Editing a minibinder against the bacterial UPF0102 protein A3D19_03615

Target sequence: MNQKDVGRLGETIARRYVEHHGYKIIHTNWHCHWGELDIVGSKQKRLYFFEVKTRQTDVLDSVSHHKLKHLFRTIQFYLKKYHHSFENFQVDFIGVELKHDAPKIIHLENVLEERI

Starting binder, 88 residues: MTLRLGFYVRDDDGDLVFLGYQEFNLRSADSERVERIAERYADLAADDDEEYEYNFSQSEDDDNRWLLRIRRVGGDPDDELLIFFQLR

The structures here were modeled rather than measured, so every effect on binding is a prediction.

The first mutant carried Y21→S, which was predicted to be inconsequential for binding. In the parent, Y21 lay on the binder's second strand, forming backbone hydrogen bonds with target E87 and F89 and packing against E87 and N88. Serine kept this backbone pairing and replaced the packing with hydrogen bonds, so the ring appeared dispensable. The starting design remained the parent.

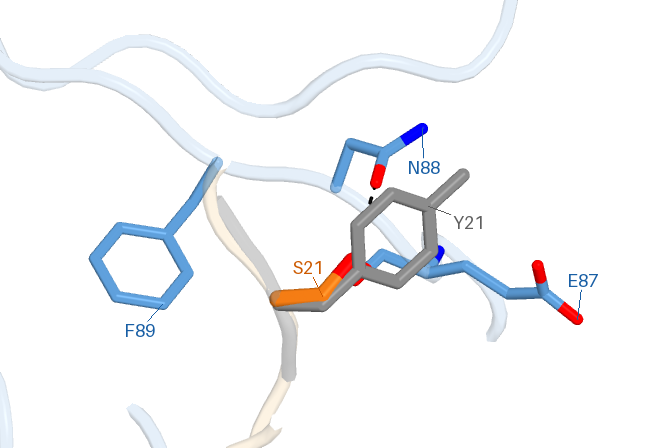
Y21→S beside target E87, N88 and F89, with the old side chain in gray, the new one in orange and target residues in blue. The close-ups each come from a single predicted structure, whose polar contacts are dashed; some don't hold up in repeat predictions, and the text doesn't count them.

For F7→E/D48→N, predicted binding was far weaker than the parent's, and no reliable complex emerged. F7, on the first strand, had rested against target F72 and F89, while loop residue D48 had bonded to target H66 and formed a salt bridge with K69. Placing a charge among aromatic rings and neutralizing a salt bridge could each have been costly. Both edits were dropped.

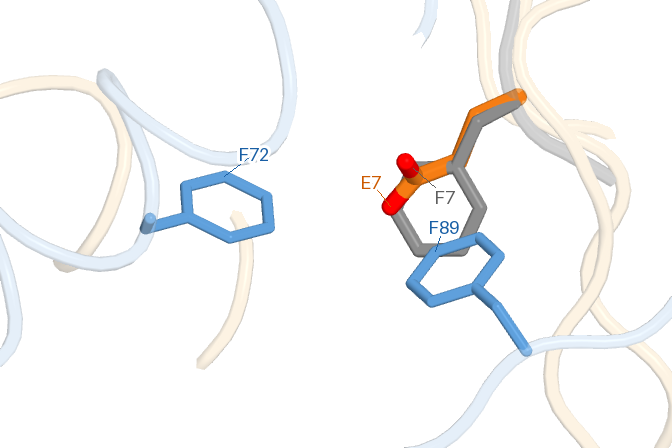
F7→E, laid onto the parent's pose, with target F72 and F89.

With Y41→F, the binder's modeled hold on the target tightened. Y41, on the first helix, had packed against target F72, and phenylalanine kept that contact while also reaching L112. Removing the hydroxyl probably suited these nonpolar surroundings, where a polar group gives up water for little return. This mutant became the parent.

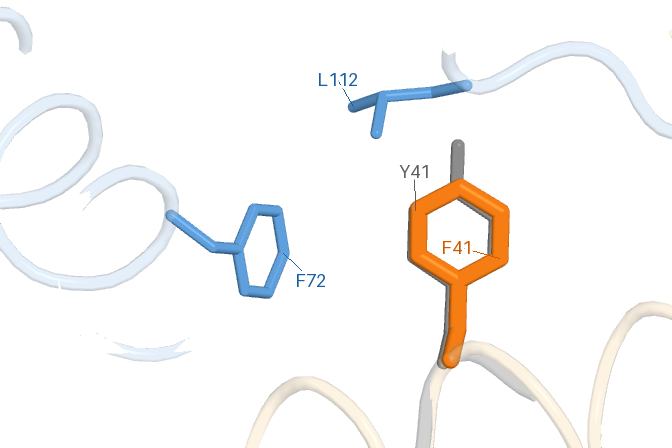
Y41→F with target F72 and L112.

Y21→Q/R40→F was evaluated next, and it gave a much looser predicted binder. Y21 had paired with the target's strand, and R40, on the first helix, had leaned against target E114. The mutant had no dependable pose, so its contacts could not explain the loss or assign it to either edit. The parent was kept.

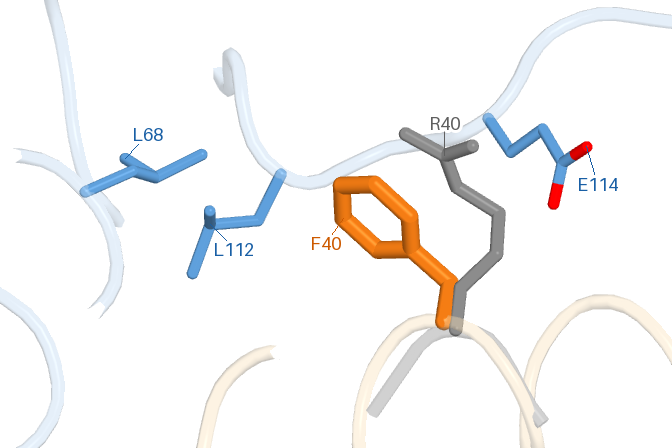
R40→F, laid onto the parent's pose, with target L68, L112 and E114.

Once R33→E was made, the computed interaction was undermined. R33, on the first helix, had packed against I116 at the end of the target chain, whereas glutamate made no lasting contact. A shorter, negative side chain may have been a poor match for a tail that also carried target E113 and E114. Arginine stayed.

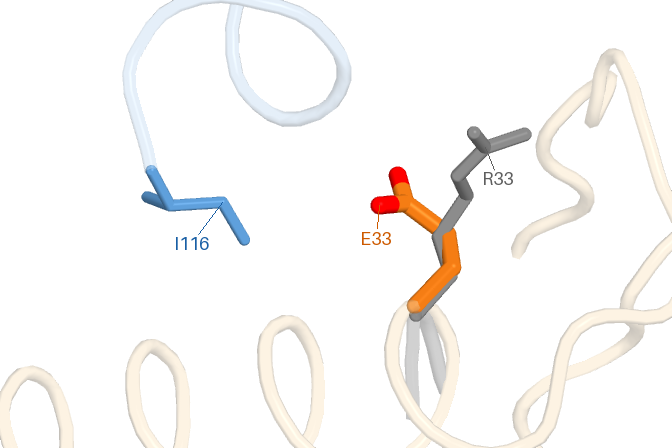
R33→E with target I116.

L19→H/Q22→W/R33→M was predicted to be very harmful to binding. On the second strand, L19 had touched target Q76, L79 and K80, and Q22 had touched F89, while binder R33 had met target I116. The mutant found no convincing placement. A more polar residue at 19, extra bulk at 22 and the lost charge at 33 were all possible causes, and none of the edits was kept.

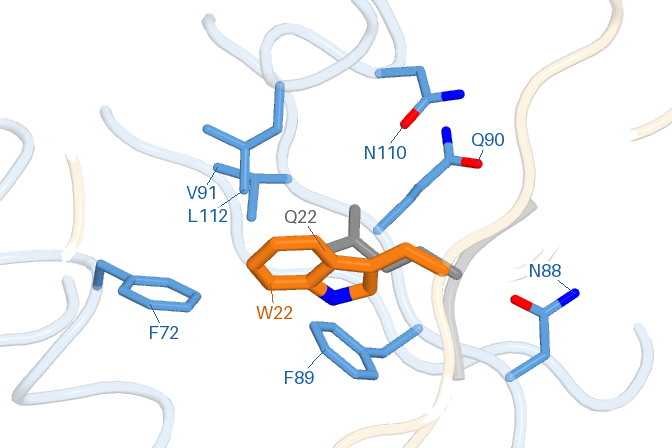
Q22→W, laid onto the parent's pose, near target F72, F89, N110 and L112.

For V9→T/Y21→K/Q22→M, predicted binding improved on the parent. T9 touched target K80, as valine had. K21 preserved the strand pairing and added a salt bridge with target E87, and M22 extended glutamine's contact with target F89 to L112. Binder L19 lost its contact with target Q76. The new charge pair and the flexible, nonpolar methionine were both plausible contributors, and all three edits entered the parent.

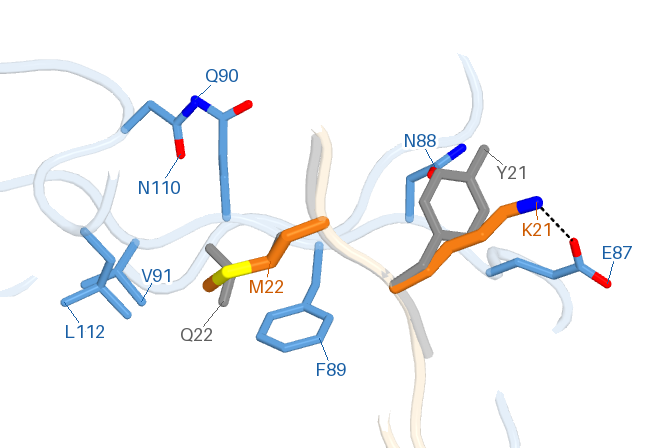
Y21→K/Q22→M with target E87, N88, F89 and L112.

With R40→F/A46→T, the predicted hold tightened. R40 had no stable contact in this parent, but F40 packed against target R115 and I116, and binder L26 also came to rest on I116. In the loop, T46 kept alanine's backbone hydrogen bond to target K69. A few contacts faded, including binder Y52's hydrogen bond to target R73.

Better coverage of the target's tail may have outweighed those losses, although neither edit was tested alone. Both were carried forward, even though R40→F had fared badly alongside Y21→Q in an earlier parent.

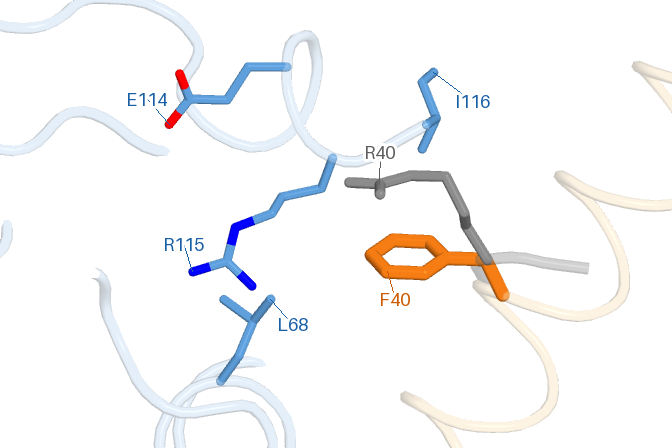
R40→F with target L68, E114, R115 and I116.

The mutant with I37→V was modeled as about as tight a binder as the parent. Both side chains packed against target I116 from the first helix, and binder T9 regained its contact with target K80. Isoleucine's extra carbon seemed to add little, and the parent was unchanged.

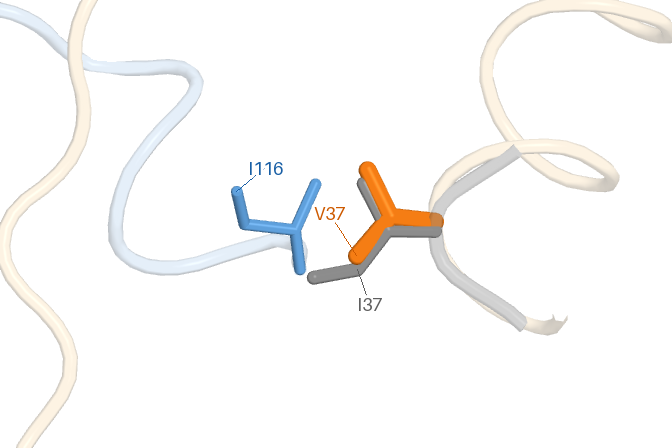
I37→V with target I116.

Once L19→H/E23→S/D78→N was made, the predicted interaction was severely undermined, leaving no trustworthy pose. L19 had packed against target L79 and K80, E23 had formed a salt bridge with target R46, and the backbone of loop residue D78 had bonded to target K80. L19→H had now appeared in two heavy losses, which made it a suspect, though always in company. The edits were discarded.

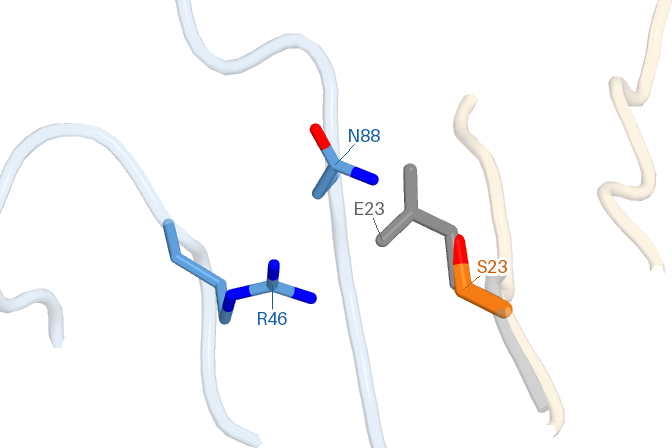
E23→S, laid onto the parent's pose, with target R46 and N88.

M22→W/F24→V was harmful to predicted binding. Tryptophan retained methionine's contacts with target F89 and L112 and reached N110, E113 and I116 as well. Valine, however, lost phenylalanine's packing on target N110 and L112. Binder E23 also lost its salt bridge, N25 its backbone bond to target E113, and L26 its contact with I116. Shifting bulk along the strand apparently disturbed its fit, so the parent stood.

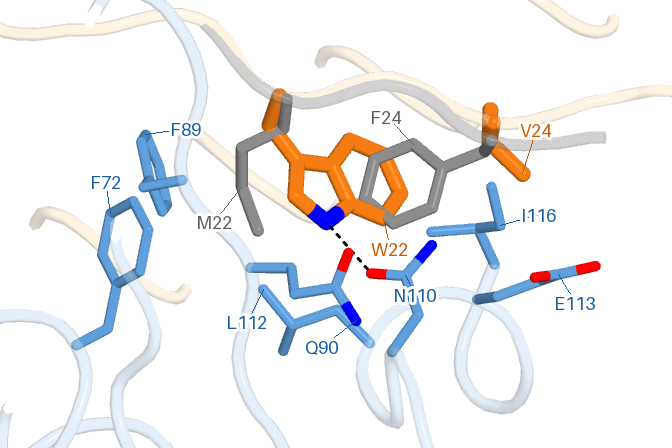
M22→W/F24→V with target F89, N110, L112, E113 and I116.

For K21→H/F24→K/D47→E, computed binding weakened. H21 kept the strand pairing but lost the salt bridge with target E87. K24 gained a salt bridge with target E113 but gave up packing on N110 and L112, and the backbone bonds of binder E23 and N25 disappeared. E47 still paired with target R73 but no longer touched W34. The new polar contacts seemed a poor trade for the ring at 24, though the edits were not separated. None was retained.

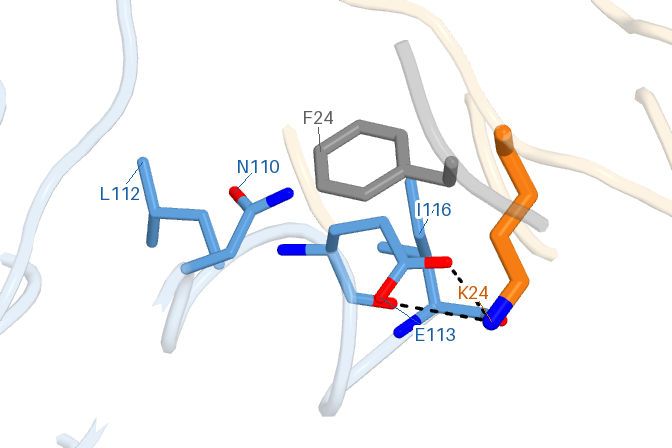
F24→K with target N110, L112, E113 and I116.

With E23→L, the predicted hold was essentially unchanged. Leucine gave up the salt bridge with target R46 while keeping the backbone hydrogen bond to N110. This suggested that the charge at 23 contributed little, as is common for salt bridges exposed to water. The parent kept its glutamate.

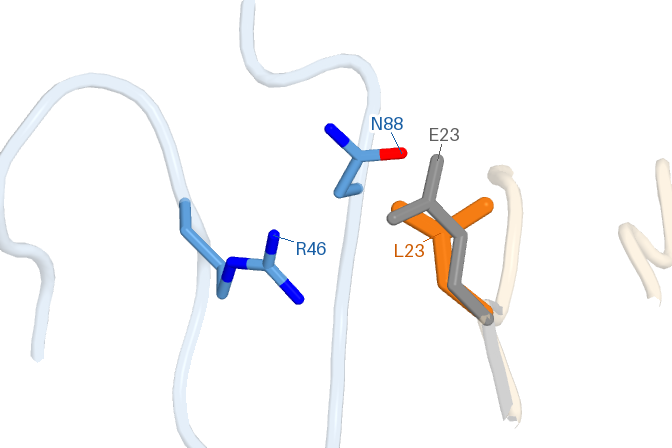
E23→L with target R46 and N88.

E23→Q/F40→V/F41→L yielded a far looser predicted binder, with no credible pose. E23 had paired with target R46, F40 had covered target R115 and I116, and F41 had covered F72 and L112. Since the charge at 23 had just appeared expendable, shrinking two adjacent aromatic residues was the likelier cause. The mutant was set aside.

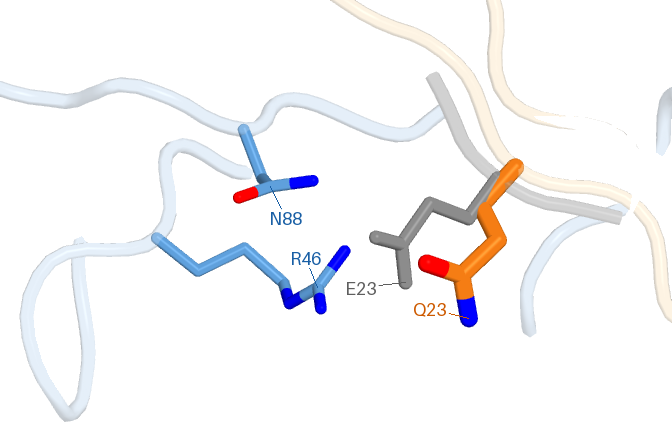
E23→Q, laid onto the parent's pose, with target R46 and N88.

Once G20→H/F41→N/L81→I was made, the modeled interaction was greatly weakened. G20 had only grazed the target, whereas histidine packed against its F72, Q76, L79 and F89. Meanwhile, N41 lost the contacts with target F72 and L112, and I81 lost a marginal one with Q76. Binder F7 also parted from target F89, and L19 from L79 and K80. Histidine may have crowded out these neighbors while asparagine left a nonpolar patch uncovered. The parent was retained.

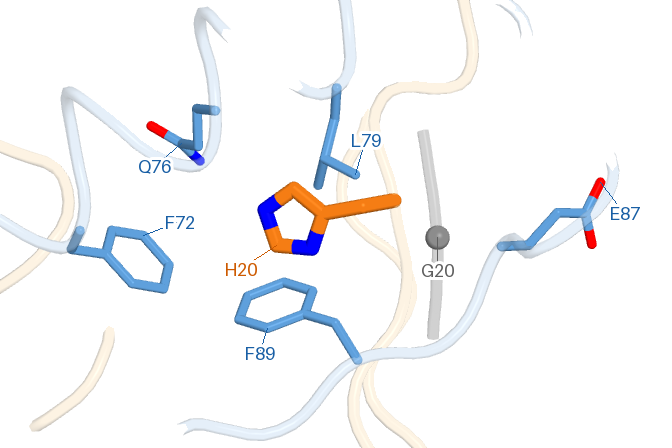
G20→H with target F72, Q76, L79, E87 and F89.

L19→F/N25→S made little difference to predicted binding. F19 packed against target L79 and K80 as leucine had, and S25 kept the backbone hydrogen bond to target E113. Position 19 thus seemed to accept another hydrophobic residue, while the bond at 25 did not need asparagine's side chain. Neither edit was adopted.

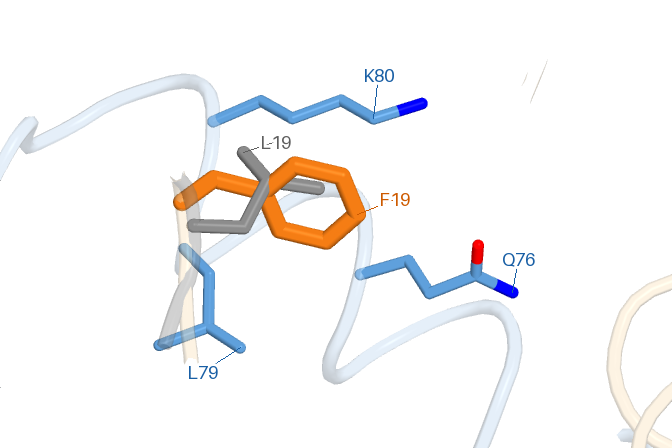
L19→F with target Q76, L79 and K80.

For A45→V/Y52→K/D78→S, predicted binding stayed level with the parent. V45, on the first helix, added target Q76 to alanine's contact with F72. K52 lost tyrosine's faint contact with target R73, and S78 only brushed target K80, to which D78's backbone had bonded. These changes were either minor or offset one another, and the parent stayed in place.

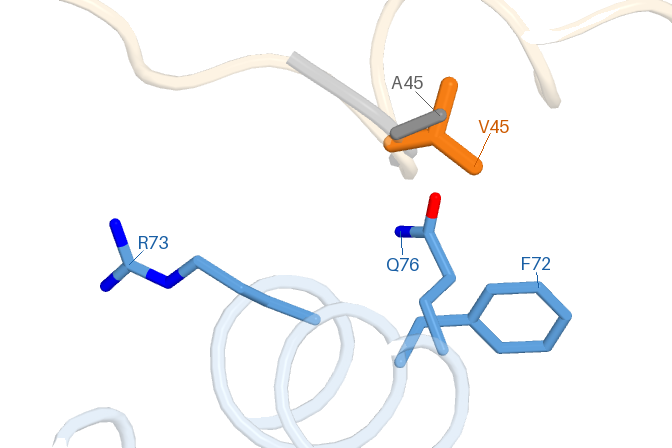
A45→V with target F72, R73 and Q76.

With K21→Q, the modeled hold was about the same, and the edit was not kept. Glutamine preserved the backbone pairing with target E87 and F89, exchanging the E87 salt bridge for a hydrogen bond to N88. That salt bridge therefore seemed optional, which hinted that the earlier gain from V9→T/Y21→K/Q22→M owed more to the other edits. Q21 and F40 also coexisted here, so the poor result of Y21→Q/R40→F apparently depended on its background.

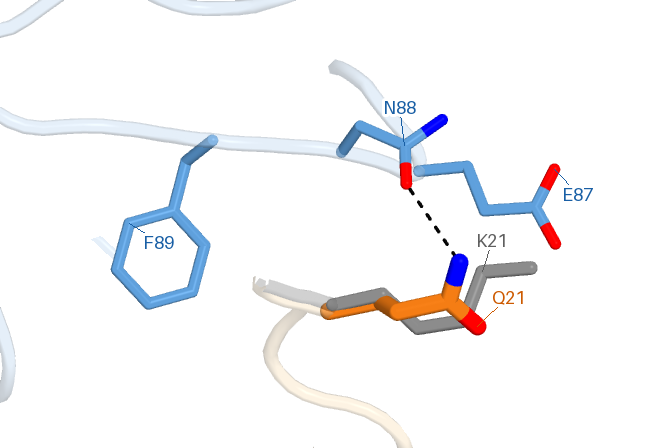
K21→Q with target E87, N88 and F89.

The best design overall carried V9→T/Y21→K/Q22→M/R40→F/Y41→F/A46→T. It was predicted to bind far better than the starting design, with a confidently modeled interface.

Final binder: MTLRLGFYTRDDDGDLVFLGKMEFNLRSADSERVERIAEFFADLATDDDEEYEYNFSQSEDDDNRWLLRIRRVGGDPDDELLIFFQLR

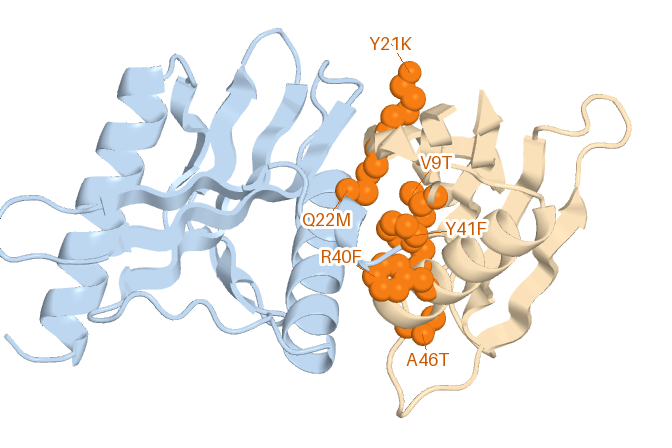
The whole final complex, with the target in pale blue, the binder in pale orange and side chains that differ from the start as orange spheres.

The predictions favored a binder that covered target F72, F89, L112 and I116 with nonpolar side chains. That meant phenylalanine at binder positions 7, 24, 40 and 41, methionine at 22, and aliphatic residues at 26, 37 and 44, with leucine or phenylalanine at 19 against target L79 and K80. The clearest single gain came from removing the hydroxyl at 41.

They also favored a second strand anchored through its backbone at binder positions 21, 23 and 25, where side chains could vary and the salt bridges at 21 and 23 were each expendable. The best design kept R33 beside the target's tail and acidic D43, D47 and D48 facing target K69 and R73, although these acids were never tested singly.

The predictions argued against an acid at binder position 33 and, less directly because the edits came in groups, against smaller or polar replacements for the four phenylalanines, histidine at 19 or 20, and tryptophan at 22. New contacts tended not to pay when they came at the expense of existing packing or backbone hydrogen bonds.